The surface this nanobody covers is made of a helix, the exposed edge of a β-sheet and an adjoining loop. It belongs to an Lrp/AsnC ligand binding domain-containing protein from Candidatus Nitrosotenuis chungbukensis.

Target sequence: MSESGPTMFVLISCTDGETGKTIEHLQKISSVKEIRSTDGLYDIIIKVESKTDEEFKHMFNHKIRSLDSIKYTMTLEAIDSTTY

Starting nanobody: DVQLVESGGGLVQAGGSLRLSCAASGFTFSNYNMYWGRQAPGKGREWVSGISAYTGTTAYASSVKGRFTISRDNAKNTLYLQMNNLKPEDTALYYCVKSDIVNRLTIDPDDPDAYWGQGTQVTVSS

All structures and binding effects here are computed, and none is measured. Residues are numbered sequentially along each chain, without an antibody numbering scheme. Each step swaps nanobody residues in the best design so far and is compared with that design.

## Step 1: position 102

What does valine 102 to glutamate do? This CDR3 valine rests against the target's Ile23, Ile35 and Arg36, and its backbone hydrogen-bonds to that of Ile35.

The swap is expected to hurt and is dropped. The variant has no reliable pose, probably because a charged group is costly to bury beside isoleucines.

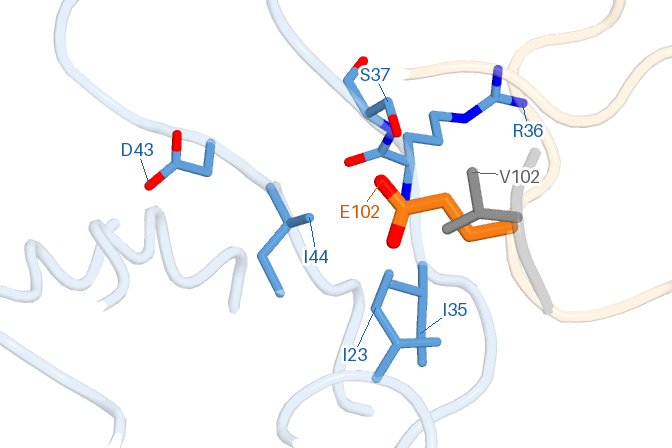
Valine 102 to glutamate, overlaid on the earlier pose near target Ile23, Ile35 and Arg36, with the old side chain gray, the new one orange and the target blue. Throughout, dashed lines are the polar contacts of just the one model drawn; only those that persist from model to model count as bonds in the text.

## Step 2: position 31

How does asparagine 31 to lysine fare? The asparagine, in CDR1, hydrogen-bonds through its backbone to the target's Ser37.

Lysine is expected to help and is carried forward. It retains that bond and adds a hydrogen bond to the target's Thr38 backbone and a salt bridge with Asp43. A long, positive side chain likely suits this acidic patch.

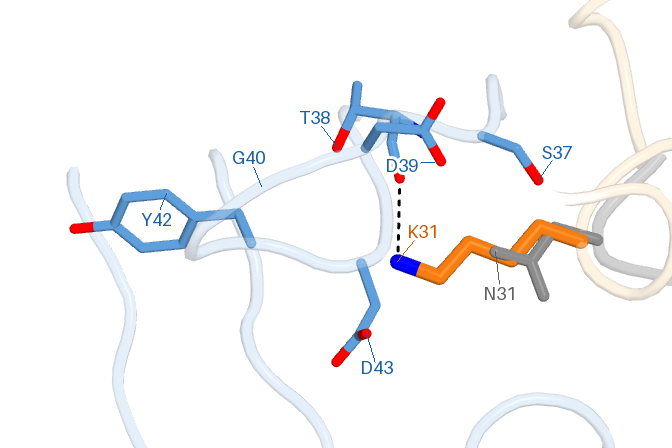
Asparagine 31 to lysine, near target Ser37, Thr38 and Asp43.

## Step 3: position 54

What follows from tyrosine 54 to asparagine? The CDR2 tyrosine lies against Thr19, Gly20 and Ile23 of the target's helix.

This is expected to hurt, so tyrosine stays. No dependable pose emerges. Gly20 has no side chain, leaving a flat area that a ring probably covers better than a small amide.

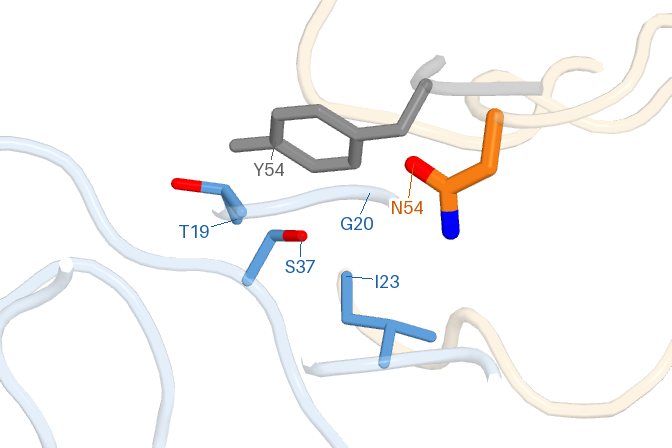
Tyrosine 54 to asparagine, facing target Thr19, Gly20 and Ile23.

## Step 4: positions 54 and 101

What about tyrosine 54 to tryptophan with isoleucine 101 to asparagine? The tyrosine covers the target's helix, and the isoleucine touches the target's Arg36.

The pair is expected to hurt and is set aside. With the pose uncertain, the cause could be an oversized ring, lost nonpolar contact with Arg36, or both.

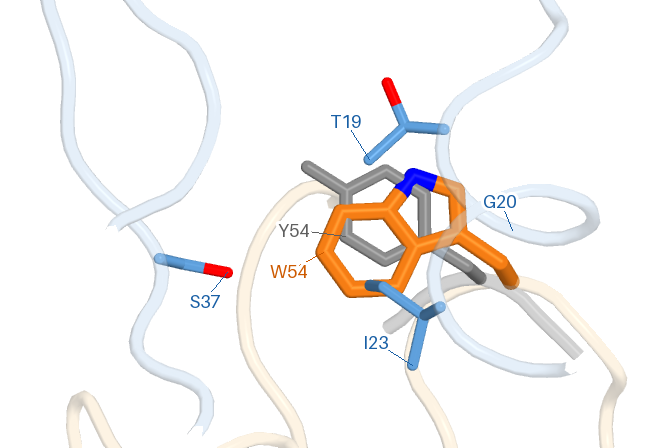
Tyrosine 54 to tryptophan, facing target Thr19, Gly20 and Ile23.

## Step 5: positions 31 and 103

How do lysine 31 to asparagine and asparagine 103 to glycine act together? Lys31 contacts the target's Ser37, Thr38 and Asp43. Asn103 lies against the target's Gln27, Glu34 and Ile35 and hydrogen-bonds to the Ile35 backbone.

They are expected to hurt badly, and neither is kept. No convincing pose remains. Undoing step 2 presumably accounts for some of the loss, and glycine may add to it by removing side-chain contacts.

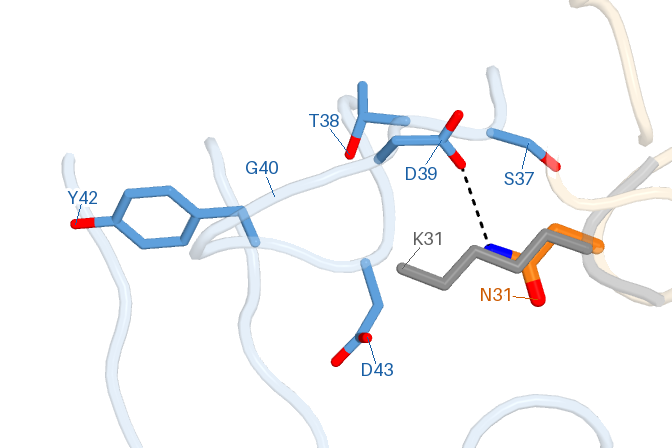
Lysine 31 to asparagine, near target Ser37, Thr38 and Asp43.

## Step 6: positions 100 and 103

What comes of aspartate 100 to serine with asparagine 103 to histidine? Asp100 rests on the target's Arg36, forms a salt bridge with it and pairs backbones with Ser37. Asn103 touches the target's Gln27, Glu34 and Ile35.

Together they are expected to help, and both join the best design so far. Ser100 replaces the salt bridge with a hydrogen bond, while the nanobody's Asp111 gains a salt bridge to Arg36. His103 preserves the asparagine's contacts and adds a bond from its backbone to Gln27. Either swap could be responsible.

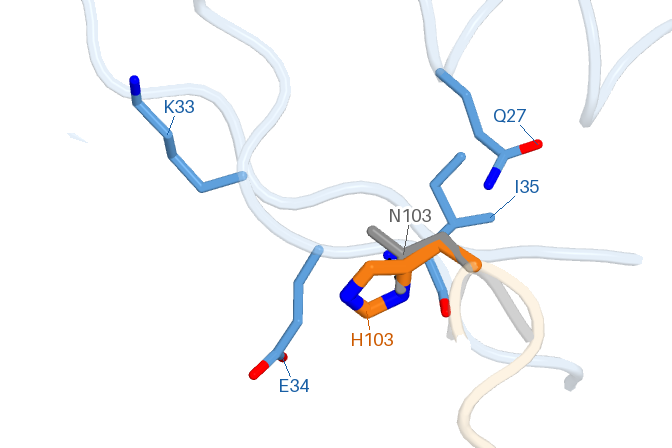
Asparagine 103 to histidine, beside target Gln27, Glu34 and Ile35.

## Step 7: position 102

What is the effect of valine 102 to leucine? Valine sits against the target's Ile23, Ile35 and Arg36.

This swap is expected to help and is adopted. Leucine holds those contacts and the backbone bond to Ile35, and also reaches the target's Ser37 and Ile44. The nanobody's Ile101 stops resting on Arg36, as does His103 on Gln27, but filling the hydrophobic hollow more fully seems to outweigh that.

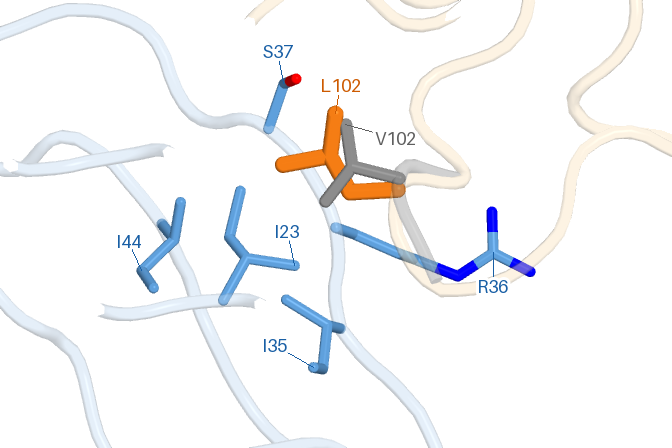
Valine 102 to leucine, among target Ile23, Ile35, Arg36, Ser37 and Ile44.

## Step 8: positions 55 and 103

Where do threonine 55 to valine and histidine 103 to isoleucine lead? Thr55 leans on the target's Glu24. His103 lies against the target's Glu34 and Ile35, with hydrogen bonds to Gln27 and the Ile35 backbone.

The combination is expected to hurt considerably and is discarded. Val55 only grazes Glu24, and Ile103 touches Gln27, Glu34 and Ile35 without hydrogen bonding. The nanobody's Tyr32 and Ile101 gain packing, but this apparently cannot offset the losses. The two swaps' shares are unknown.

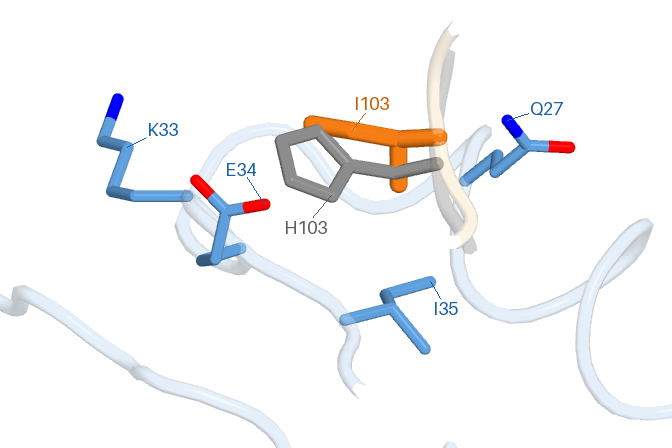
Histidine 103 to isoleucine, beside target Gln27, Glu34 and Ile35.

## Step 9: position 54

How does tyrosine 54 to histidine compare? The tyrosine spans the target's Thr19, Gly20 and Ile23.

Histidine is expected to hurt and is not retained. It touches the same residues, so the contacts alone offer no explanation. Its smaller, more polar ring may cover the helix less well.

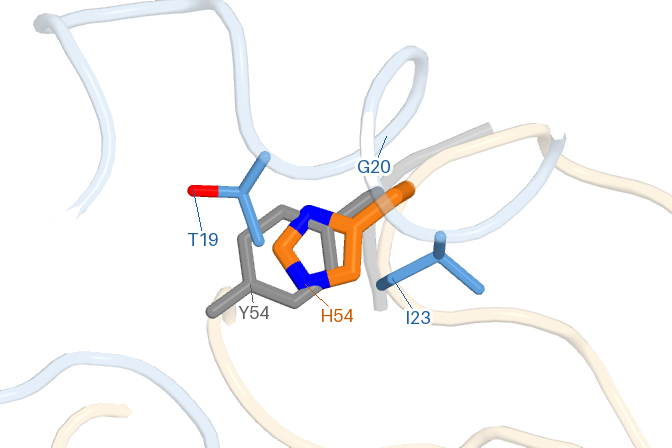
Tyrosine 54 to histidine, facing target Thr19, Gly20 and Ile23.

## Step 10: position 31

What happens with lysine 31 to tyrosine? By now, the lysine's only steady contact is the bond from its backbone to the target's Ser37.

Lysine stays, because the swap is expected to hurt. Tyrosine makes the same bond. Like asparagine, though, it is uncharged, so it may miss a looser attraction to the target's Asp39 and Asp43.

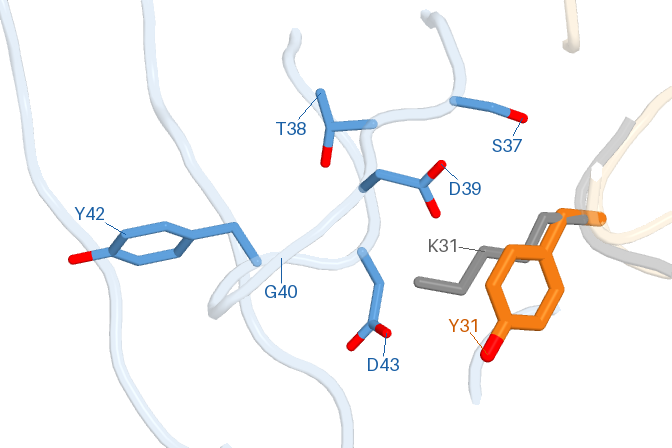
Lysine 31 to tyrosine, near target Ser37, Asp39 and Asp43.

## Step 11: position 102

What changes with leucine 102 to isoleucine? Leucine touches the target's Ile23, Ile35, Arg36, Ser37 and Ile44.

The isomer is expected to hurt, so leucine remains. Isoleucine loses Ser37 and Ile44, while the nanobody's Ile101 and His103 recover the contacts they had alongside valine. Branching next to the backbone, as in valine, probably keeps it from filling the hollow.

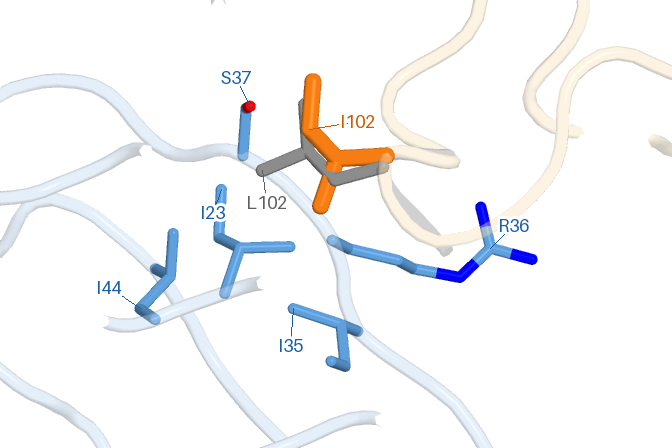
Leucine 102 to isoleucine, among target Ile23, Ile35, Ser37 and Ile44.

## Step 12: position 100

What does serine 100 to glycine bring? The serine rests on and hydrogen-bonds to the target's Arg36, and pairs backbones with Ser37.

Glycine is expected to hurt sharply and is dropped. The variant has no trustworthy pose. It offers Arg36 no side chain, and its flexibility may loosen the pairing with the target's strand.

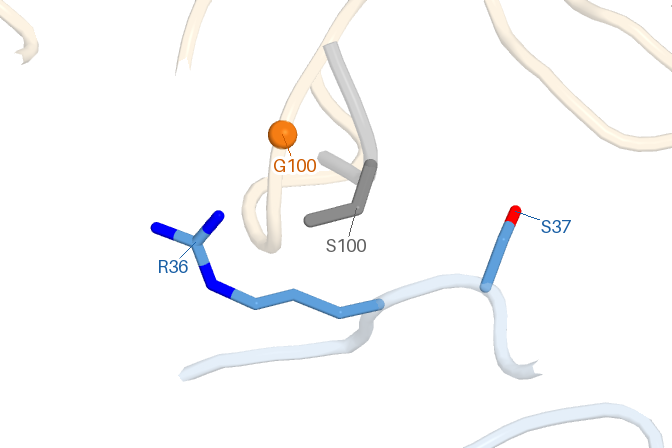
Serine 100 to glycine, overlaid on the earlier pose beside target Arg36 and Ser37.

## Step 13: position 32

How does tyrosine 32 to proline play out? This CDR1 tyrosine lies against the target's Ser37 and hydrogen-bonds to Asp39.

It is expected to hurt a great deal, and tyrosine is kept. Proline hardly reaches Ser37 and loses Asp39. Although the nanobody's Ile101 regains Arg36, Lys31 loses its bond to Ser37, suggesting that proline also distorts CDR1.

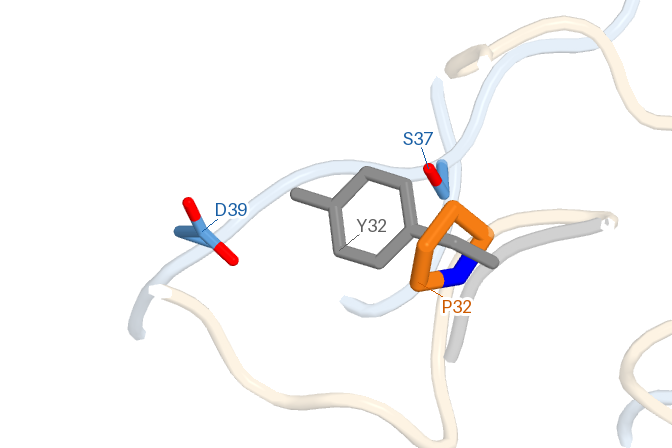
Tyrosine 32 to proline, near target Ser37 and Asp39.

## Step 14: position 102

What results from leucine 102 to phenylalanine? Leucine occupies the hollow lined by the target's Ile23, Ile35 and Ile44.

Phenylalanine is expected to hurt severely and goes no further. No reliable pose is found. The ring is hydrophobic, but probably too bulky and rigid for this space.

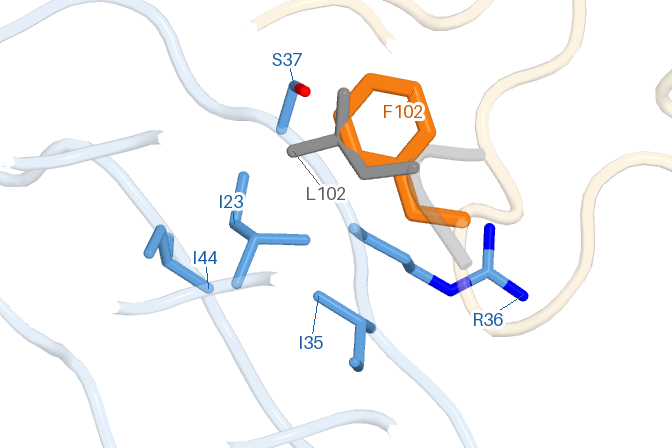
Leucine 102 to phenylalanine, among target Ile23, Ile35 and Ile44.

## Step 15: position 113

What does aspartate 113 to glutamate do? This CDR3 aspartate forms a salt bridge with the target's Arg36.

The swap is expected to make little difference, and aspartate stays. Glutamate forms the same bridge, likely because the flexible arginine can accommodate either length.

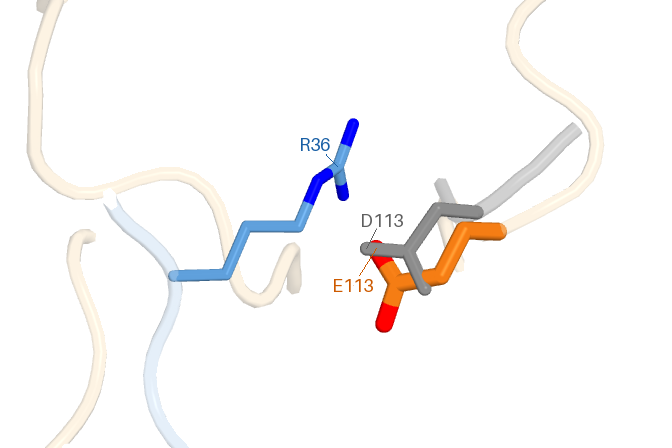
Aspartate 113 to glutamate, beside target Arg36.

## Step 16: position 104

What about arginine 104 to tyrosine? This CDR3 arginine has no lasting contact with the target.

Tyrosine is expected to hurt and is left out. It makes no lasting contact either, so the interface does not explain the result. Loop shape or long-range attraction to the acidic target may be involved.

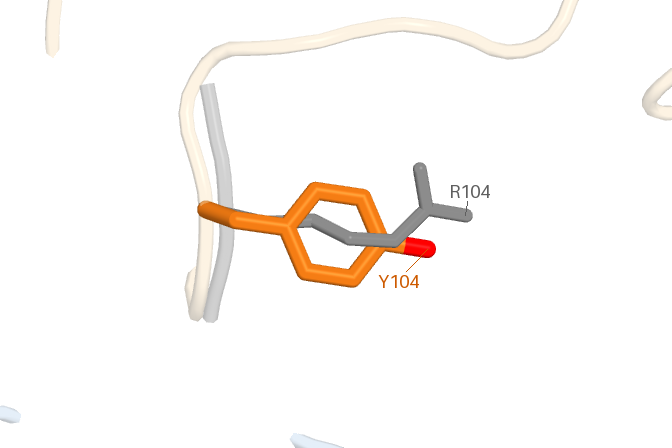
Arginine 104 to tyrosine, with no target residue close enough to draw.

## Step 17: positions 100 and 103

How do serine 100 to threonine and histidine 103 to leucine fare? Ser100 engages the target's Arg36 and Ser37. His103 touches the target's Glu34 and Ile35 and hydrogen-bonds to Gln27 and Ile35.

Neither is kept, as the pair is expected to hurt. Thr100 reproduces serine's contacts, and the nanobody's Tyr32 gains packing on Asp39. Leu103 touches Gln27, Glu34 and Ile35 but loses the hydrogen bonds, as isoleucine did. That is a plausible cause, though threonine's effect is not isolated.

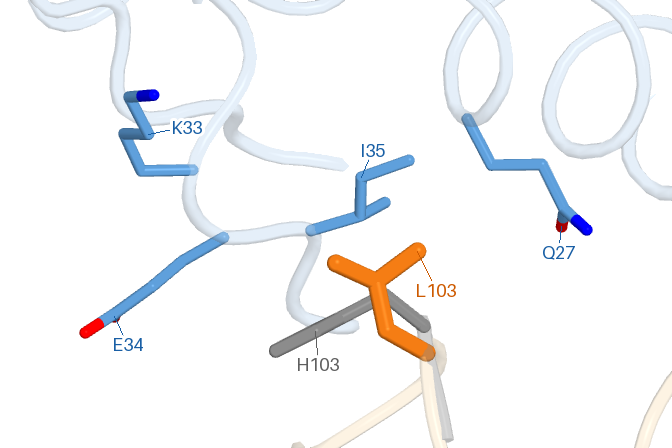
Histidine 103 to leucine, beside target Gln27, Glu34 and Ile35.

## Step 18: position 55

What follows from threonine 55 to alanine? The CDR2 threonine rests against the target's Glu24.

Predicted binding is essentially unchanged, and threonine remains. Alanine loses Glu24, while the nanobody's Ile101 regains Arg36. The Glu24 contact seems to contribute little, which points toward position 103 in step 8, although valine could carry a cost of its own.

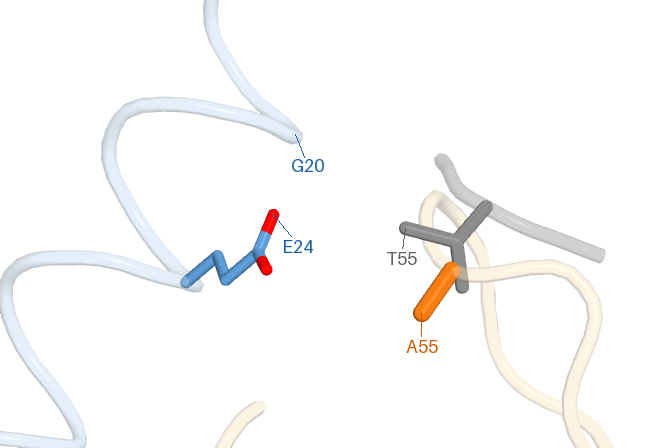
Threonine 55 to alanine, near target Gly20 and Glu24.

## Step 19: positions 100 and 103

What comes of serine 100 to aspartate with histidine 103 to glycine? Ser100 bonds to the target's Arg36 and Ser37, while His103 contacts the target's Gln27, Glu34 and Ile35.

These swaps are expected to hurt and are not adopted. Asp100 restores the salt bridge to Arg36, and the nanobody's Thr28 and Tyr32 gain contacts with Asp39. Gly103, however, keeps only the bond from its backbone to Gln27. Losing Glu34 and Ile35 may be the cost, but aspartate could also contribute.

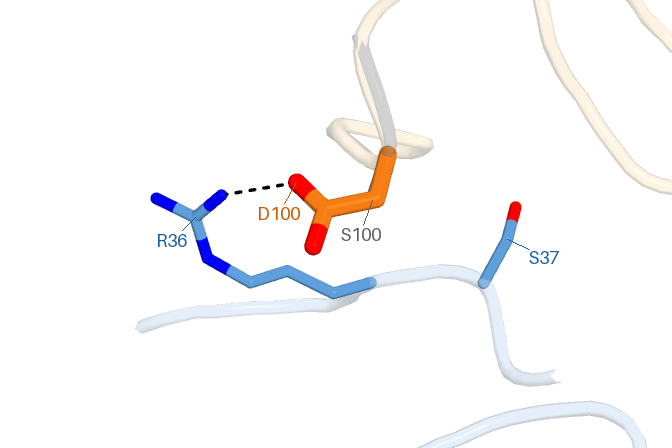
Serine 100 to aspartate, beside target Arg36 and Ser37.

## The resulting design

The best design overall comes from step 7 and carries Lys31, Ser100, Leu102 and His103. It is predicted to bind far better than the starting nanobody, with moderate confidence in the modelled interface.

Final sequence: DVQLVESGGGLVQAGGSLRLSCAASGFTFSKYNMYWGRQAPGKGREWVSGISAYTGTTAYASSVKGRFTISRDNAKNTLYLQMNNLKPEDTALYYCVKSSILHRLTIDPDDPDAYWGQGTQVTVSS

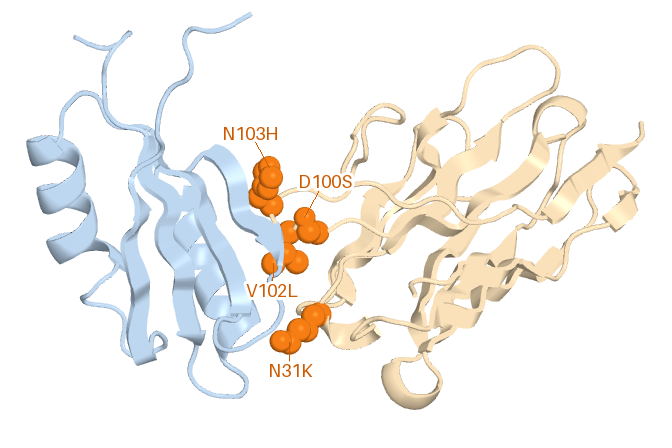
The whole final complex, with the target pale blue, the nanobody pale orange and the side chains that differ from the start as orange spheres.

## What this target wants

The predictions favor a CDR3 that pairs with the target's strand, through the backbones of nanobody positions 100 and 102. At 102 they favor leucine, which reaches between the target's Ile23, Ile35 and Ile44. Valine and isoleucine fall short, and glutamate and phenylalanine are best avoided.

On either side, the favored nanobody residues are polar: serine at 100 for the target's Arg36, and histidine at 103 for Gln27, Glu34 and Ile35. That preference rests largely on paired swaps. Glycine at 100 is strongly disfavored, and every design with glycine, leucine or isoleucine at 103 is predicted to bind less well. Either acidic residue at 113 can meet Arg36.

Elsewhere on the nanobody, the predictions favor lysine at 31 near the target's acidic loop, tyrosine rather than proline at 32, and tyrosine at 54 against the helix. Position 55 tolerates alanine, while arginine is preferred to tyrosine at 104 despite having no steady contact with the target.